Student: What chemical problem does this site on the Nocardia carrier domain-containing protein pose for an antibody Fv?

Target: MTQSTEIDADIRDAMVDIVAGVLELDAAEISWNGDFREDYDADSLQGIQILAALERRFGIIISPERLPEMVTLASTYALVLEALAEAGGGNGAR

Starting Fv: VH: EVQLQQSGPELVRPGASMKISCKASGYTFTDDYMNWVKQSHGKNLEWIGLISPKKGSKSYNQKFKGKATLTVDKSSSTAYMELLSLTSEDSAVYYCARTPGSSSLPSNIDYWGQGTTLTVSS VL: QAVVTQESALTTSPGETVTLTCRSSTGAVTTGYQANWVQEKPDHLFTGLIGGTSNRFPGVPARFSGSLIGDKAALTITGAQTEDEAIYFCALAVPGDPVFGGGTKLTVL

Folding the sequences together gives this model.
Amino acid sequence: MTQSTEIDADIRDAMVDIVAGVLELDAAEISWNGDFREDYDADSLQGIQILAALERRFGIIISPERLPEMVTLASTYALVLEALAEAGGGNGAR
Amino acid sequence: EVQLQQSGPELVRPGASMKISCKASGYTFTDDYMNWVKQSHGKNLEWIGLISPKKGSKSYNQKFKGKATLTVDKSSSTAYMELLSLTSEDSAVYYCARTPGSSSLPSNIDYWGQGTTLTVSS
Amino acid sequence: QAVVTQESALTTSPGETVTLTCRSSTGAVTTGYQANWVQEKPDHLFTGLIGGTSNRFPGVPARFSGSLIGDKAALTITGAQTEDEAIYFCALAVPGDPVFGGGTKLTVL
Repeated sequence: MTQSTEIDADIRDAMVDIVAGVLELDAAEISWNGDFREDYDADSLQGIQILAALERRFGIIISPERLPEMVTLASTYALVLEALAEAGGGNGAR
Repeated sequence: EVQLQQSGPELVRPGASMKISCKASGYTFTDDYMNWVKQSHGKNLEWIGLISPKKGSKSYNQKFKGKATLTVDKSSSTAYMELLSLTSEDSAVYYCARTPGSSSLPSNIDYWGQGTTLTVSS
Repeated sequence: QAVVTQESALTTSPGETVTLTCRSSTGAVTTGYQANWVQEKPDHLFTGLIGGTSNRFPGVPARFSGSLIGDKAALTITGAQTEDEAIYFCALAVPGDPVFGGGTKLTVL
């Protein structure tokens, strides 16, 4: 992925719905930079559940070693974009 | 007739804290979300954060974490914002503003309070 | 951090159609940015006009409409009235939290 700042609203909305569903919150309650643990009381199981749900929804692989980076919607979005780019690049074509 | 009635203007010294109230009427307080917005120099608007009166959960603009604390009192249909460690940069007009509960993001702000002017004297 | 940009000032006349725009530094504005238009009249009187890009809030006069034009969100006032003289802000979800533009001062002469 080139250095685009363009927002993919479909990816954002799907990701937010997953995170909100796992955390048992409404989508509007989660701020972009809100901390899943500190601000929303997320635990380790919920982190794993979010990772797994993202992998299923987007058809991507996110190494479990990267779970500590899944702190906010912002950092999670960056991971999803990176994984999508790797999946496309890994196949060599569109 | 949704109304958001804010507390009156404040003059405070640097380093103090102050709390702004926002009393809601004309709708079910716990059905919707309450935003807080800062207006600097009579122009620039910045979103501070959002609180869910139903769940008490809070979302903050990162710039205002540690500066603002959002709370609610469901029994009086009142939202509060406390501002801490005040400096002259905190002098502004502050608004409470509603996001309807059907919104999927902290957006679609429809009703606004009348504003509370805060002056931090140096 | 995204920057949301609006015209600083526009002038129109009663009965004319005027369009205010709202651009994002992140690229083309889509409906997913959920443009929110608000009006500020003197003495800090804020009124929401449009949410979700094009959805007029209850009680807002029909002359106000929201849309996308090119790569920007737009507020169109069809048949401007003298009471429409105000400052108009847009806010965009960029990426998720609202970011306000600098506001457009509309003069109706």

Tutor: The surface is crowded with carboxylates, which are costly to strip of water, and interspersed with hydrophobic groups such as I7, W32 and Y40. A binder has to accommodate both. Every structure and outcome here is computed, and none is measured. Numbering runs sequentially along each chain; binder residues carry VH or VL, and unlabelled residues are the target's.

Student: The first round tries VH S104R, in CDR-H3. What happens?

Tutor: It outperforms the starting design in silico and becomes the baseline. Serine only grazes A27 and A28. Arginine lies against D13, forms salt bridges with D13 and D17, and gains a backbone hydrogen bond to A28. A long, positive side chain seems well suited to this acidic helix.

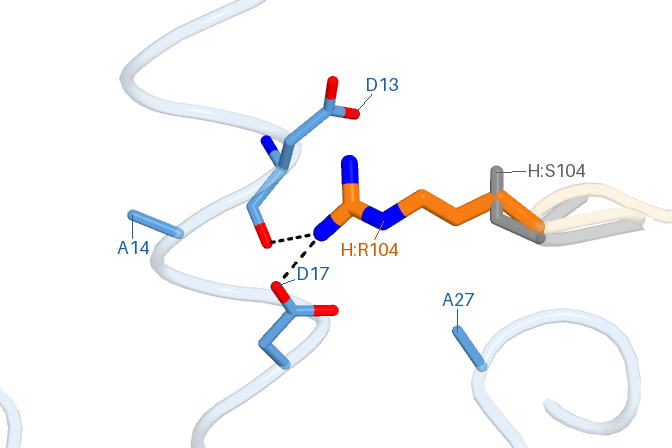
VH S104R beside D13 and D17, with the old side chain gray, the new one orange and target residues blue. In every panel, a dashed line is a polar contact in that particular model; only those that persist from model to model count as bonds in the text.

Student: What about VH S59E/L105M?

Tutor: The pair underperforms heavily in silico, with no reliable pose. In CDR-H2, VH S59 hydrogen-bonds to the E29 backbone and rests on I30 and S31, while VH L105 skims R12 and A28. Glutamate may be repelled here, but its effect is not separated from methionine's.

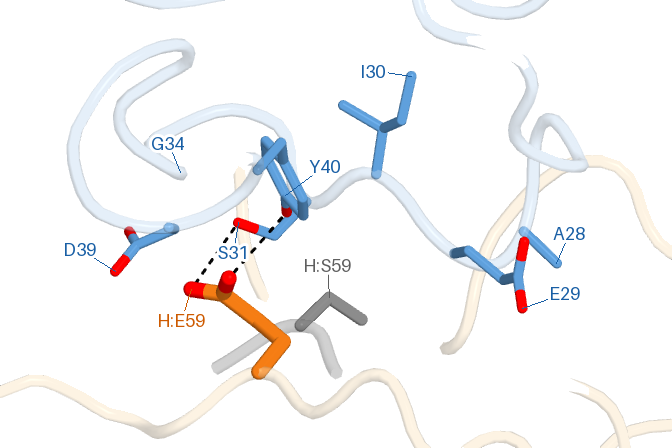
VH S59E near E29, S31, D39 and Y40.

Student: And VH S103Y/VL D97L?

Tutor: This underperforms by a wide margin, and the Fv cannot be placed with confidence. VH S103 makes little contact, but VL D97, in CDR-L3, leans on S31 and W32 and hydrogen-bonds to the W32 backbone. Leucine's side chain cannot make that bond, though tyrosine's bulk could also matter.

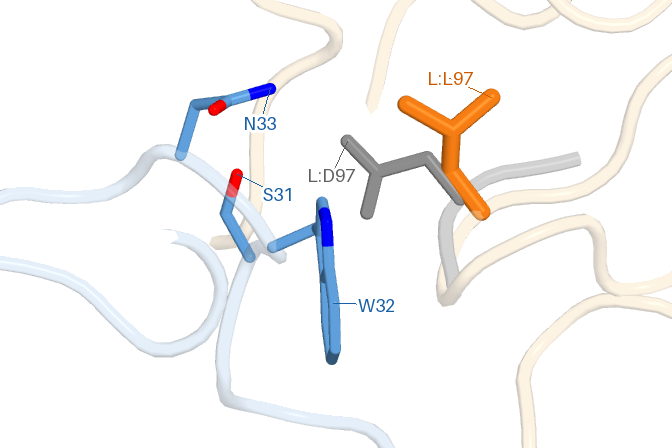
VL D97L beside S31, W32 and N33.

Student: How does VL G32S, in CDR-L1, fare?

Tutor: It underperforms the baseline in silico. Serine keeps glycine's backbone hydrogen bond to R12 and adds contact with A9. The contacts show no obvious penalty; perhaps the loop needs glycine's small size or flexibility.

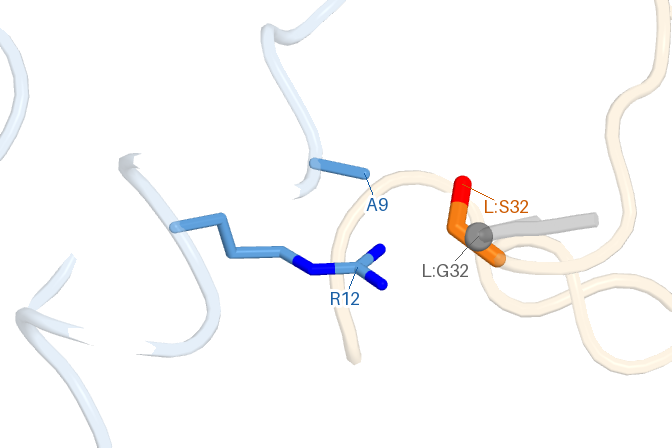
VL G32S next to A9 and R12.

Student: What does VH Y33V do in CDR-H1?

Tutor: Valine outperforms tyrosine in silico and joins the baseline. It gives up the hydrogen bond and packing with D26 but still covers A28 and E29. Nearby, VH K54 replaces VH K55 as the salt-bridge partner of D26, VH L50 meets E29 and VH S57 meets Y40, while the bridge from VH K65 to D39 is lost. The smaller residue may let CDR-H2 settle differently.

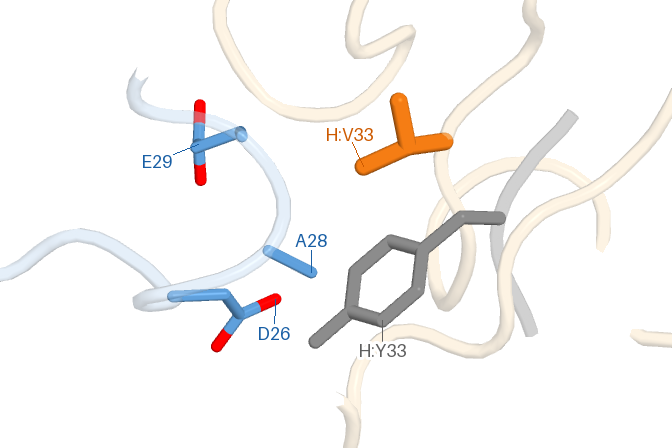
VH Y33V with D26, A28 and E29.

Student: Suppose the round is VH S103T/VL G32F?

Tutor: That underperforms severely. Threonine preserves serine's backbone hydrogen bond to A28. Phenylalanine adds contacts with D8, R12, W32 and Y77, yet VL P95 lets go of I7 and R12, and VH L105 loses R12. The ring may displace its neighbours, although neither edit is tested alone.

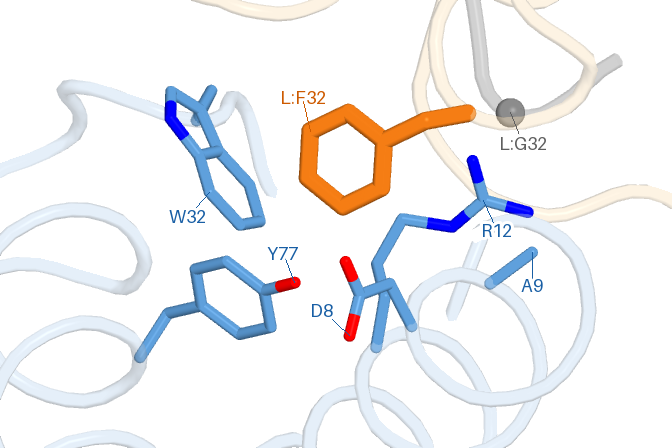
VL G32F among D8, R12, W32 and Y77, with the old binder overlaid on the new pose.

Student: What comes of VH R104Y/VL D97Q?

Tutor: It greatly underperforms in silico, leaving no trustworthy pose. Tyrosine cannot reproduce arginine's salt bridges to D13 and D17, and glutamine alters the group bonded to the W32 backbone. Either change could be responsible.

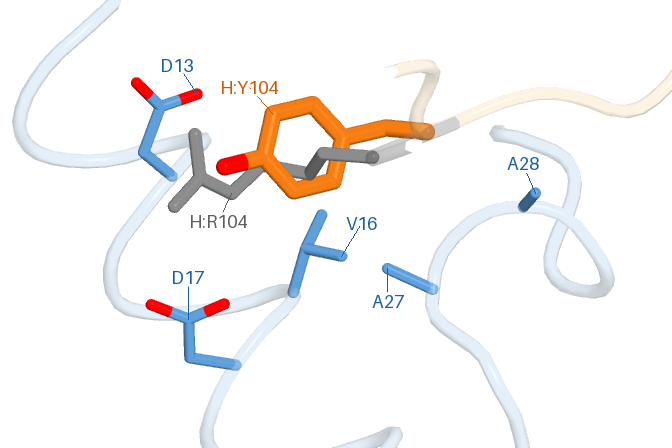
VH R104Y near D13, V16 and D17.

Student: And VH L50P/S57R, both in CDR-H2?

Tutor: Together they outperform the baseline in silico, so both are carried forward. Arginine trades serine's hydrogen bond to E29 for a salt bridge with D41, keeping contact with Y40 and adding L25. Proline only brushes E29, where leucine sat against it. The new charge pair is a plausible reason, but the gain belongs to the two edits jointly.

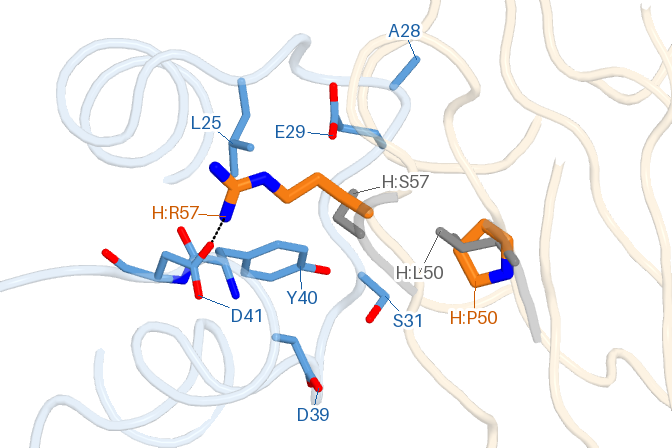
VH L50P/S57R with L25, E29, Y40 and D41.

Student: What happens with VH R104I alone?

Tutor: The design underperforms sharply, with no dependable pose. Arginine lies along D13 and V16 and pairs with D13 and D17; isoleucine offers no charge. Since the starting serine does yield a pose, a branched, greasy group beside these acids probably carries its own cost.

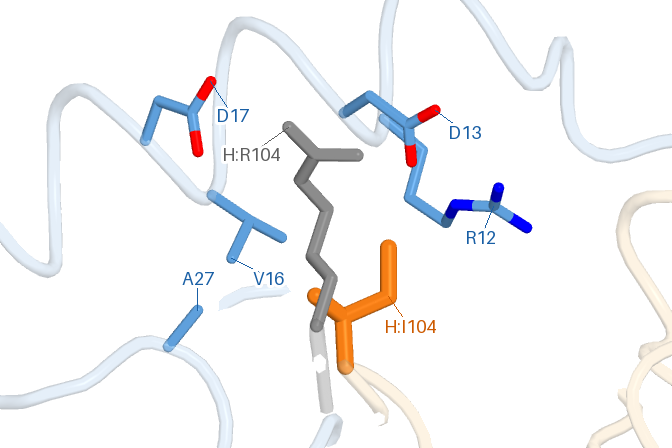
VH R104I beside D13, V16 and D17.

Student: How about VH P100I, in the same loop?

Tutor: It underperforms by a large margin in silico. Proline scarcely reaches A28, and isoleucine makes no consistent target contact. Contacts do not explain this; proline may help shape CDR-H3.

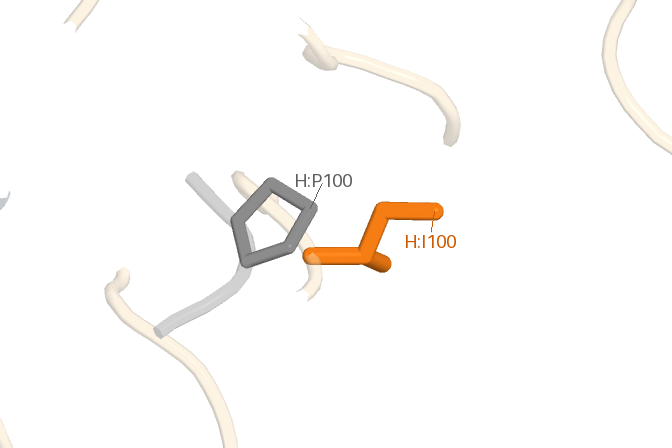
VH P100I, with no target residue close enough to be drawn.

Student: And next door, VH G101M?

Tutor: It roughly ties the baseline and is not kept. Glycine and methionine both just graze A28, so the added side chain appears to contribute little.

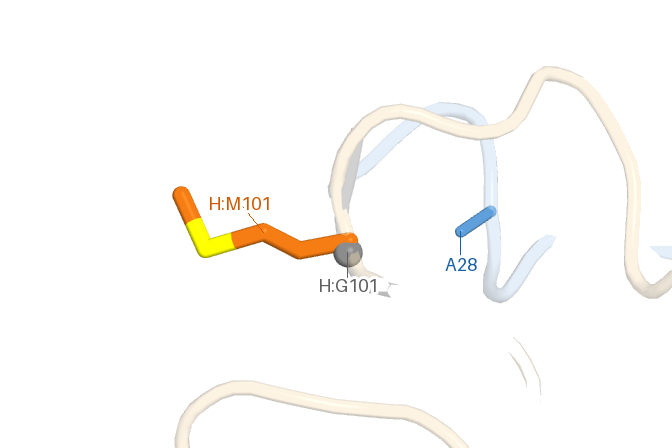
VH G101M near A28.

Student: What does VH P106R give?

Tutor: In silico, it underperforms badly. Proline rests on S31; arginine touches both I30 and S31, and VH K55 gains a salt bridge to E24. Those additions do not account for the drop, which may reflect lost loop rigidity.

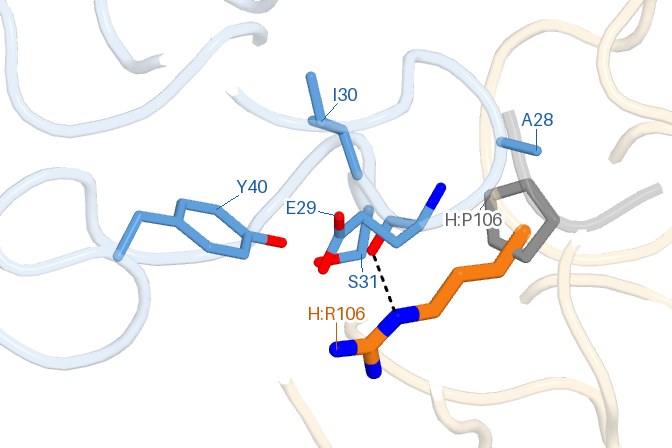
VH P106R with E29, I30 and S31.

Student: How does the round with VL G32Q go?

Tutor: Glutamine greatly underperforms glycine. It retains the backbone bond to R12, contacts D8 and A9, and hydrogen-bonds to the A9 backbone. However, VH L105 and VL P95 both lose R12, suggesting that a side chain here disturbs the surrounding fit.

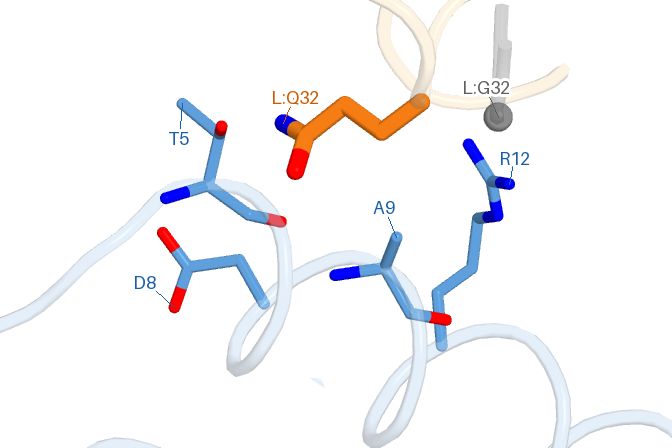
VL G32Q beside D8, A9 and R12.

Student: What about VH S103Q/VL D97S?

Tutor: The combination underperforms heavily, and its pose is uncertain. In the baseline, VH S103 bonds backbone to backbone with A28, and VL D97 holds W32. Every pair that replaces this aspartate loses its pose, which implicates it without isolating it.

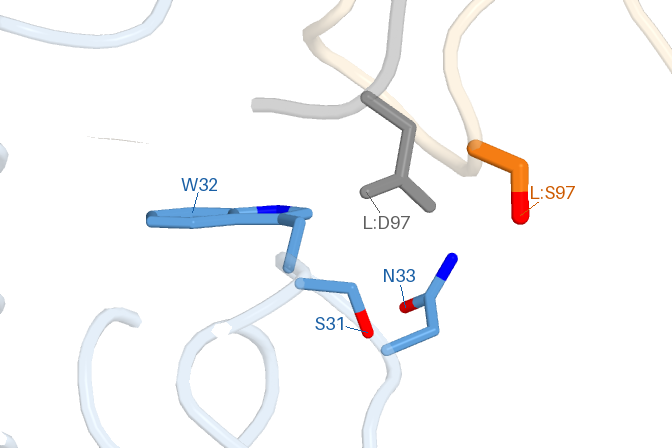
VL D97S next to S31, W32 and N33.

Student: And VL G27S/G32K?

Tutor: This also underperforms severely in silico. VL position 27 stays marginal, shifting from E6 toward T5 and I7. Lysine meets A9 but lacks glycine's backbone bond to R12. That fits a preference for VL G32, though both edits may contribute.

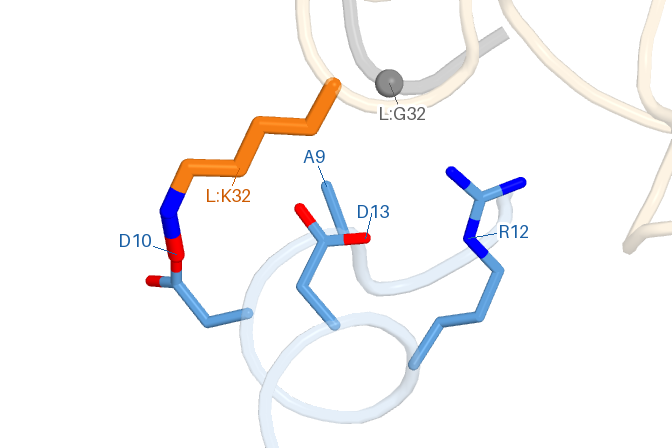
VL G32K near A9, D10, R12 and D13.

Student: What follows from VL P95A, in CDR-L3?

Tutor: Alanine underperforms in silico. Proline nestles against I7 and W32, with a backbone hydrogen bond to R12; alanine makes only a backbone bond to W32. VL Y33 also loses I7, so the ring seems to support a small hydrophobic cluster.

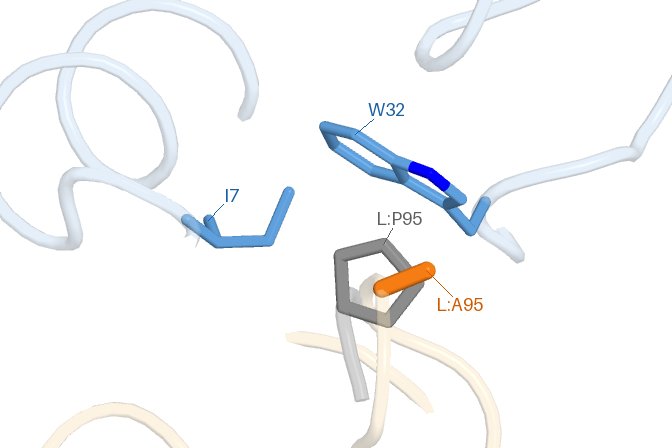
VL P95A with I7 and W32.

Student: And VL G27A?

Tutor: It underperforms by a wide margin. Glycine hardly meets E6, and alanine has no stable contact. VL T30 picks up E6, but VH L105 and VL P95 lose R12. A change in CDR-L1 shape may be spreading across the interface.

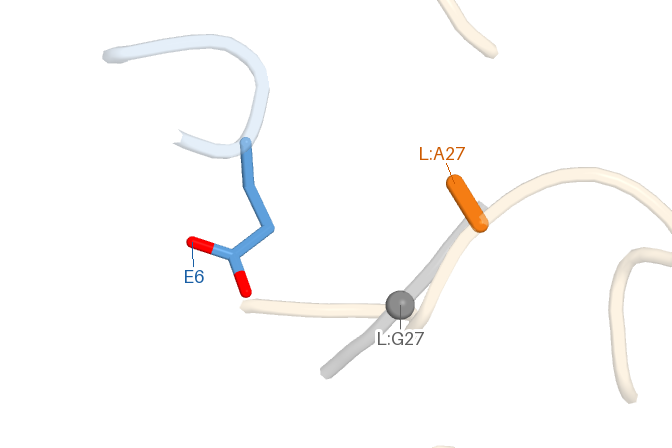
VL G27A near E6.

Student: Which design comes out best overall?

Tutor: The one carrying VH Y33V/L50P/S57R/S104R, with VL unchanged. It far outperforms the start in silico, and its interface is confidently predicted.

Final Fv: VH: EVQLQQSGPELVRPGASMKISCKASGYTFTDDVMNWVKQSHGKNLEWIGPISPKKGRKSYNQKFKGKATLTVDKSSSTAYMELLSLTSEDSAVYYCARTPGSSRLPSNIDYWGQGTTLTVSS VL: QAVVTQESALTTSPGETVTLTCRSSTGAVTTGYQANWVQEKPDHLFTGLIGGTSNRFPGVPARFSGSLIGDKAALTITGAQTEDEAIYFCALAVPGDPVFGGGTKLTVL

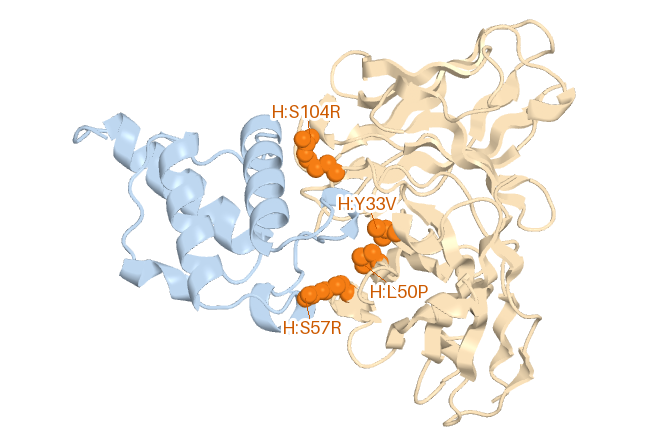
The final complex, with the target pale blue, the binder pale orange and side chains that differ from the start as orange spheres.

Student: So what does this target want from a binder?

Tutor: The predictions favor long, positive side chains where they can reach carboxylates: above all VH R104 at D13 and D17, alongside VH K54 at D26 and VH R57, introduced with VH P50, at D41. They favor compact nonpolar residues at VH V33, over A28 and E29, and VL P95, against I7 and W32. The modelled interface also uses hydrogen bonds from VH S59 to S31, from VL D97 to W32, and from the backbones of VH S103 and VH L105 to A28 and A27.

They disfavor side chains at VL G27 and VL G32, replacing VH P100 or VH P106, and, less certainly, adding an acid at VH S59 or removing the one at VL D97. Extra contacts or positive charge alone do not ensure better predicted binding, especially when the existing hold on R12 is disturbed.